The target is a reactive intermediate/imine deaminase from a Marinimicrobia bacterium.

Target sequence: MKIIKTKKSPKAIGTYSQGIAVEGCVFTSGQIGMDPDTGMLIQDNLKDEIGQIFINLENILIEGGSNLDSIIKLNIYMVDLGDFDILNSVMAELLNVENLPARSTVEVSRLPKDANIEIDAIGKIV

Starting nanobody, numbered sequentially along the chain: QVQLQESGGGLVQAGSSLRLACAATGSISSLYRVGWYRQAPGKQRGMVAIIYSDGNTQYADSVKGRFTISRDNAKNTVYLQMNSLKPEDTATYYCHALNLGPSSSSGSNFAYWGQGTQVTVSS

Predicted starting complex, target first:
């Protein structure tokens, strides 16, 4: 088991690791649309918020030897499922549509720092 | 908008080398990642090599040690040096870029694909 740390994603500020590599997989923590350099949460444009989430996810995945193309599972938490079409449009641009991961998407009452979306991923080590 | 143009494909004998080039409009150093993907007829499109904005690289197992991805910021171009080519490397090779970050927020796409260049390796 390897603990993953990278400066290219928001640092862990609580009782969690950014990611864990074990048994040929990388498990990420839940990522919100926070810029790791500025510490600011992107909230003024949902597409950009989702884009930043995937930057944060891929940088954790890369550090563990995976990448976006090797994701096998996504867990998605949204405060408003009405945003589903925007989420799907961004994901269709970013993921390999010929090899899509397994996915759960649920509505939640509230997310850290009042984010609109949080995502965690499991990626296969390549 | 980012536009990608591949070049350098062709028909070669097994054991030969080729160098593919992907020229981009705008600055390639501002792109989150640029990579090469390939697709043979009847196969899924698969990753070959990726170079990230920080210079980190990843390769498919089937090309490790034979292929090298590199970036030339002065020429605004990403290269794929393909050595010791095998018939199983025959495919259409596509350049792919992810433009992620604040500059992509104005309704711009995140992902961009080139039109592809054919590489055929005869035995």

Every structure and binding outcome here comes from computation, and none has been measured.

The first trial introduces S103R into CDR3 of the starting design, producing a predicted gain in binding. Ser103 has no lasting contact with the target, whereas arginine reaches the target's Asp44 and forms a salt bridge. The binder's Ser105 also settles against target Lys47. A long, positive side chain probably helps by reaching an acid that serine cannot. The edit is carried forward.

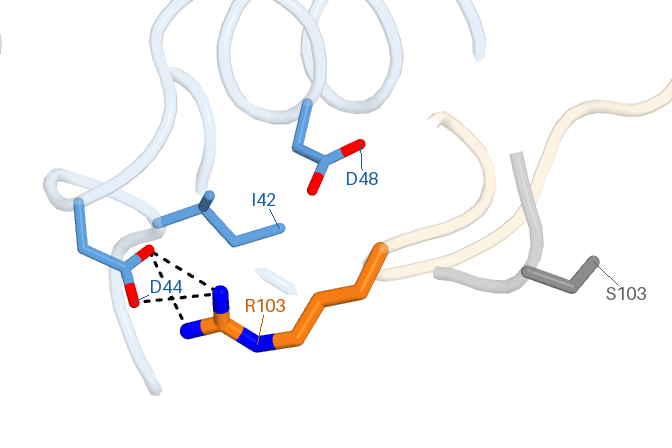
S103R, with the old binder overlaid on the new pose, shows the old side chain in gray, the new one in orange, and target Ile42, Asp44 and Asp48 in blue. Only one of the repeated predictions is pictured each time, with dashes for its possible hydrogen bonds; the text goes by what most predictions agree on, which may be fewer bonds.

If N56R, in CDR2, is tested, it is expected to come out ahead of the best design so far. Asn56 only grazes the target's Ile62. Arginine lies against that residue and hydrogen-bonds to target Asn59, suggesting that both its hydrocarbon stem and its polar tip are useful. The edit is kept, although binder Asp54 and Ser108 each give up a contact.

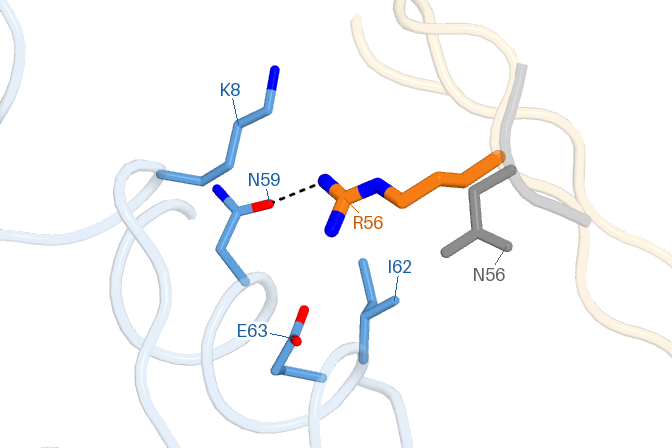
N56R is shown with target Lys8, Asn59, Ile62 and Glu63.

Q58F in CDR2, together with S105I in CDR3, appears in the model to impair binding. The binder's Gln58 hydrogen-bonds to target Asn67 and the backbone of Ser66. Phenylalanine trades those bonds for nonpolar contact with Ile62, Gly65, Ser66 and Val126. Meanwhile, isoleucine loses Ser105's hold on target Lys47 and Asp48. Either loss of hydrogen bonds could be responsible, and neither edit is kept.

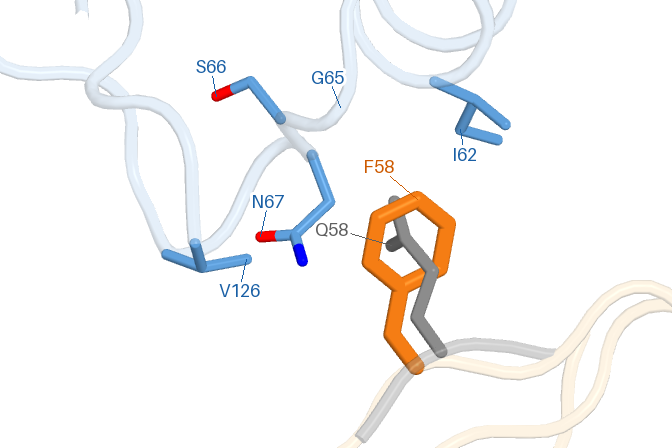
Q58F is shown with target Ile62, Gly65, Ser66, Asn67 and Val126.

Following Q58Y in CDR2 and P102N and F110G in CDR3, the target is predicted to be bound far worse than by the best design so far. No reliable complex emerges, so only the old contacts offer clues. Binder Gln58 supplies hydrogen bonds, Pro102 makes faint contact, and Phe110 covers target Lys47, Gly51, Val90 and Leu94. Glycine would leave that patch bare and loosen the loop, but the blame cannot be assigned to one edit.

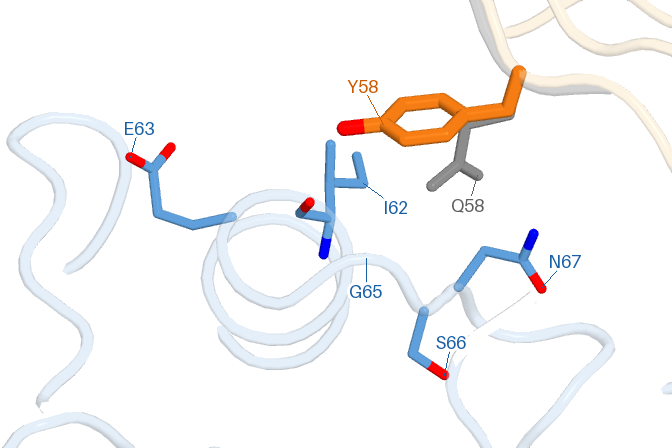
Q58Y, overlaid on the earlier pose, is shown with target Ile62, Glu63, Gly65, Ser66 and Asn67.

With R33E in place in CDR1, the binder is predicted to fall far short of the best design so far. Arg33 forms salt bridges with both Glu58 and Asp69 of the target, and the variant cannot be placed with confidence. Glutamate beside two acids would turn attraction into repulsion, which likely explains the loss. Arg33 stays.

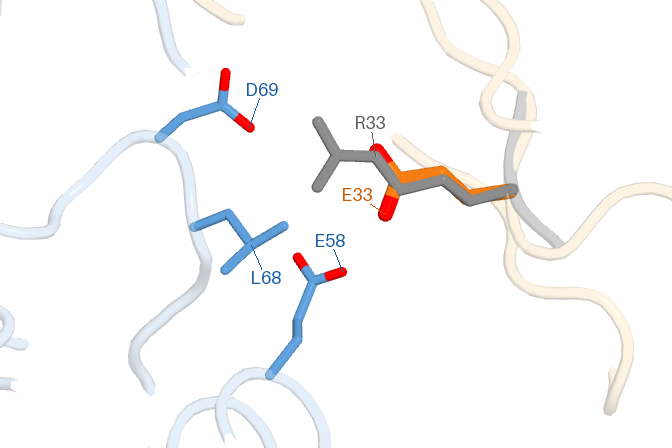
R33E, overlaid on the earlier pose, is shown with target Glu58, Leu68 and Asp69.

Introduced into the best design so far, the CDR2 edit D54Y produces a large predicted loss in binding. Asp54 pairs with the target's Lys8, while the tyrosine variant has no dependable pose. A bulky, neutral ring cannot make that salt bridge, so this site seems to favor a small acid. Asp54 is retained.

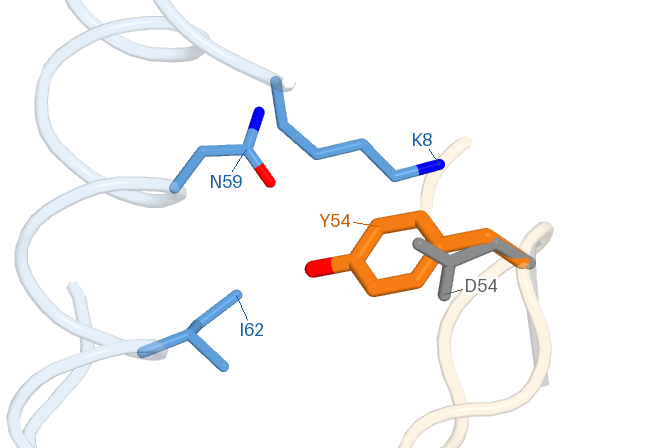
D54Y, overlaid on the earlier pose, is shown with target Lys8, Asn59 and Ile62.

If S105N and A111I are tested together in CDR3, they should, by prediction, come out far behind the best design so far. Binder Ser105 hydrogen-bonds to target Asp48, and Ala111 sits against target Glu93, bonding to it through the backbone. Larger side chains may crowd these close approaches, but without a trustworthy pose that remains a guess. Both edits are dropped.

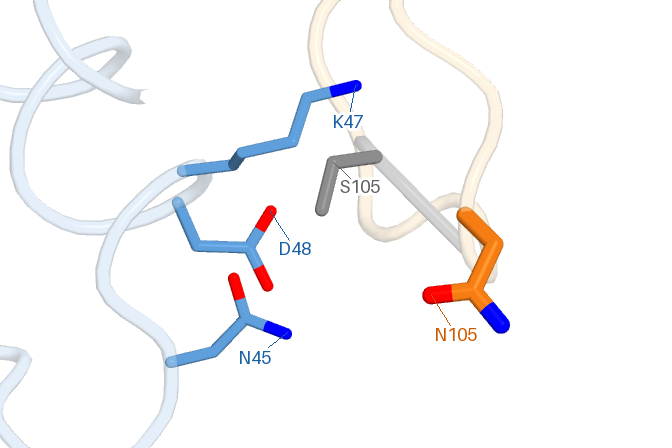
S105N, overlaid on the earlier pose, is shown with target Asn45, Lys47 and Asp48.

Y32M, in CDR1, appears in the calculations to impair binding severely. Methionine still touches the target's Glu58 but cannot replace tyrosine's hydrogen bond to it. Binder Tyr52 also loses its bond to that glutamate, and Arg56 exchanges its bond to target Asn59 for a salt bridge with Glu63. Tyr32 thus seems to support a network beyond its own contact, and it stays.

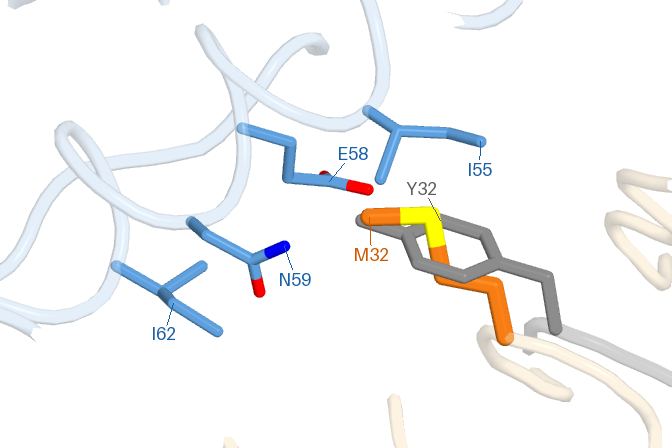
Y32M is shown with target Ile55, Glu58, Asn59 and Ile62.

Following Y52D in CDR2 and G101T and R103D in CDR3, the target is expected to be bound worse than by the best design so far. Asp52 only brushes target Ile62, giving up tyrosine's packing and its hydrogen bond to Glu58. Asp103 forfeits the salt bridge to target Asp44, and Thr101 finds no stable partner. Binder Tyr32 and Ser105 lose hydrogen bonds too. Adding acids near an acidic surface plausibly hurts, and all three edits are discarded.

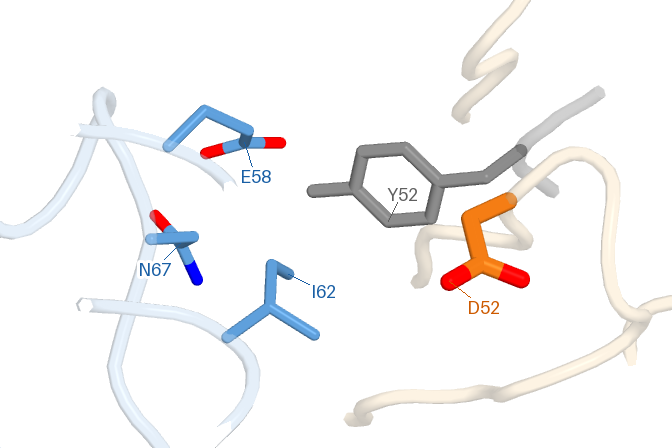
Y52D is shown with target Glu58, Ile62 and Asn67.

With F110Y in place in CDR3, the binder is predicted to roughly match the best design so far. Tyrosine covers much the same target patch, including Lys47, Val90 and Leu94, and adds a hydrogen bond to the backbone of Lys47. That bond may merely repay the cost of taking a hydroxyl out of water. The edit is not adopted.

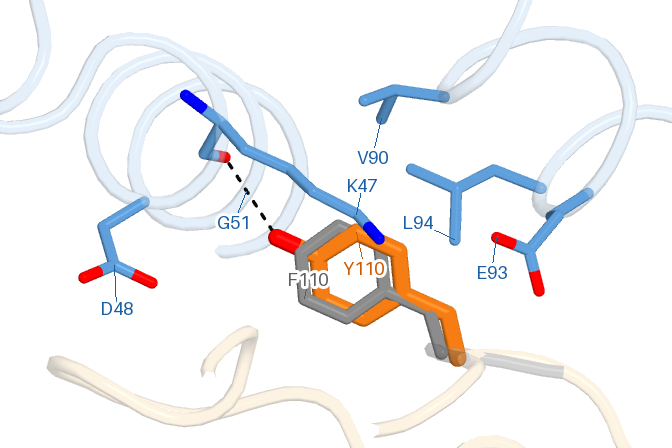
F110Y is shown with target Lys47, Asp48, Gly51, Val90, Glu93 and Leu94.

Introduced into the best design so far, D54K in CDR2 and P102V in CDR3 produce a steep drop in predicted binding. The model finds no convincing complex. Lysine would confront target Lys8 with a like charge where Asp54 makes a salt bridge, which fits the result for D54Y. Replacing the lightly touching Pro102 might also reshape the loop. Neither edit is kept.

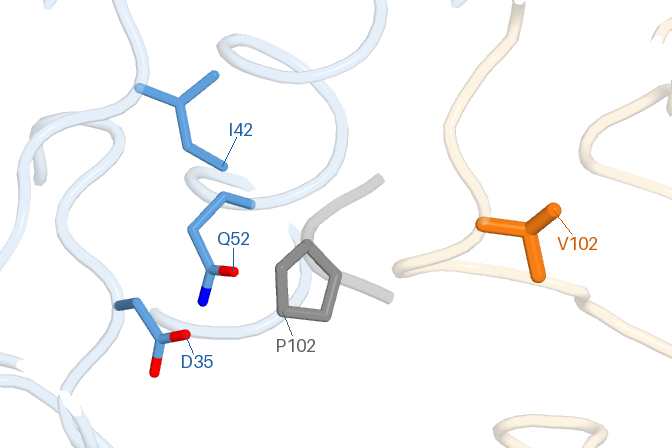
P102V, overlaid on the earlier pose, is shown with target Asp35, Ile42 and Gln52.

If the CDR2 edits I50L and Y52R are tested, they are expected to finish far behind the best design so far. Binder Ile50 only skims target Asn67 and Asp69, whereas Tyr52 rests against Glu58 and Ile62. Arginine might seem a good partner for Glu58, yet the pose becomes uncertain. The tyrosine ring's fit may matter more than charge, though I50L could contribute. Both are dropped.

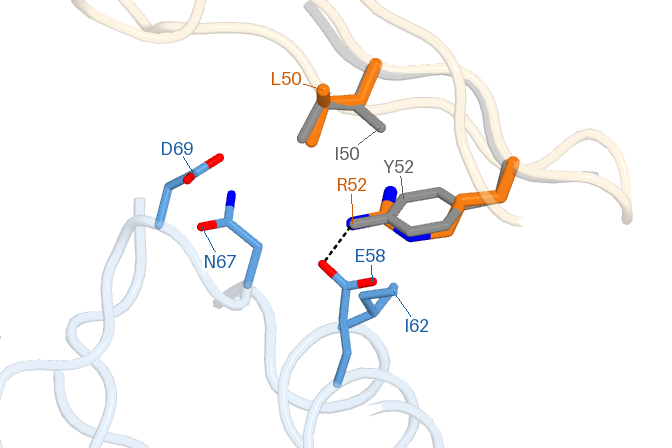
Y52R and I50L are shown with target Glu58, Ile62, Asn67 and Asp69.

S53R in CDR2, with L100I and N109P in CDR3, appears in the model to improve binding. Ile100 keeps leucine's contacts with target Ile55 and Leu94 and adds Gly51. Pro109 makes only glancing contact, and position 53 has no steady partner before or after. Binder Ser108 regains a backbone bond to target Lys47, but Arg103 loses its salt bridge. A snugger, stiffer loop is one possible explanation, although the contacts do not settle it. All three edits go forward.

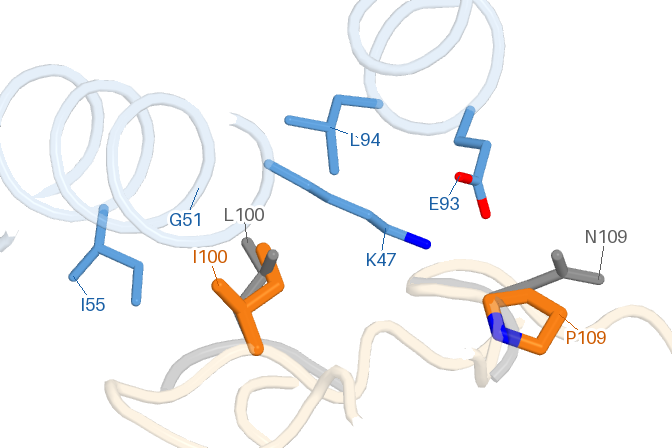
L100I and N109P are shown with target Lys47, Gly51, Ile55, Glu93 and Leu94.

Following Y52F and R56E in CDR2 and L98E in CDR3, the target is predicted to be bound much more weakly than by the best design so far. No credible pose remains. Phenylalanine lacks the hydroxyl that bonds to target Glu58, the second edit reverses the charge of an arginine engaging target Asn59 and Ile62, and the third puts an acid beside the target's hydrophobic Leu94. Any of these could be costly, and none is kept.

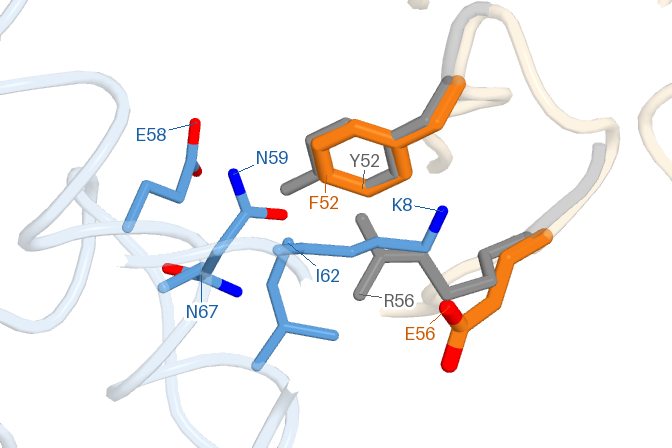
R56E and Y52F, overlaid on the earlier pose, are shown with target Lys8, Glu58, Asn59, Ile62 and Asn67.

With G101R and F110K in place in CDR3, the binder is predicted to outbind the best design so far. Lys110 gives up phenylalanine's broad packing for a salt bridge with target Glu93, while Arg101 only just reaches target Asp48. Binder Pro102 now nestles against target Gln52 and Ile55, although Arg45, Ser105 and Ser108 lose hydrogen bonds. Better charge matching and a reseated loop may outweigh those losses, but neither edit can be credited alone. Both are kept.

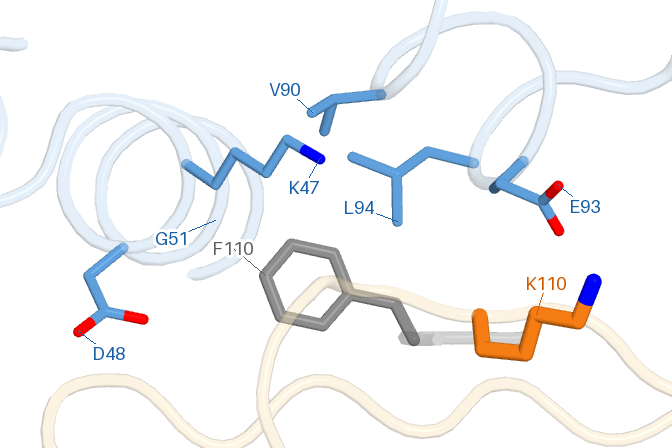
F110K is shown with target Lys47, Asp48, Gly51, Val90, Glu93 and Leu94.

The best design overall carries S53R, N56R, L100I, G101R, S103R, N109P and F110K. Its interface is modelled with confidence, and it is predicted to bind far better than the starting nanobody.

Final sequence: QVQLQESGGGLVQAGSSLRLACAATGSISSLYRVGWYRQAPGKQRGMVAIIYRDGRTQYADSVKGRFTISRDNAKNTVYLQMNSLKPEDTATYYCHALNIRPRSSSGSPKAYWGQGTQVTVSS

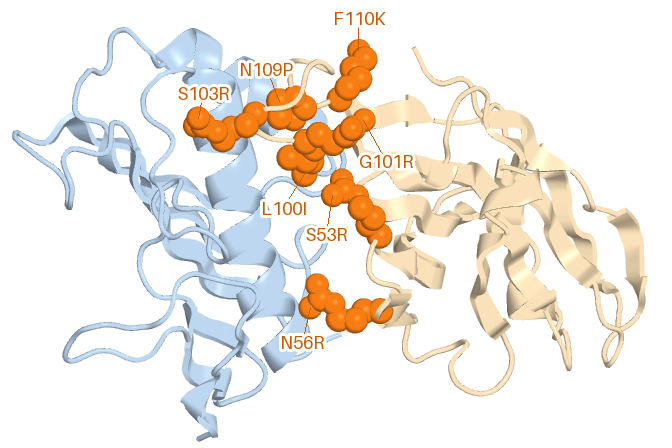
The final complex shows the target in pale blue, the binder in pale orange, and side chains that differ from the start as orange spheres.

The predictions favor a binder that meets this target's acids with positive charges and hydrogen-bond donors. Binder Arg33 pairs with target Glu58 and Asp69, supported by tyrosines at 32, 37 and 52. In the final model, binder Arg103 again pairs with Asp44, and Lys110 with Glu93. The target's Lys8 calls for the opposite charge, supplied by Asp54. Binder Arg56 suits the surface at Asn59 and Ile62, and polar Gln58 suits Ser66 and Asn67.

Nonpolar binder residues, namely Leu98, Ile100, Pro102 and Pro109, cover the target patch around Ile55, Val90 and Leu94, so position 110 need not be aromatic. The clearest things to avoid are an acid at binder position 33 and the loss of Tyr32 or Asp54. Less certainly, because the edits came in groups, the predictions also disfavor replacing Tyr52 or Gln58, placing acids at 56, 98 or 103, enlarging Ser105 or Ala111, and putting glycine at 110.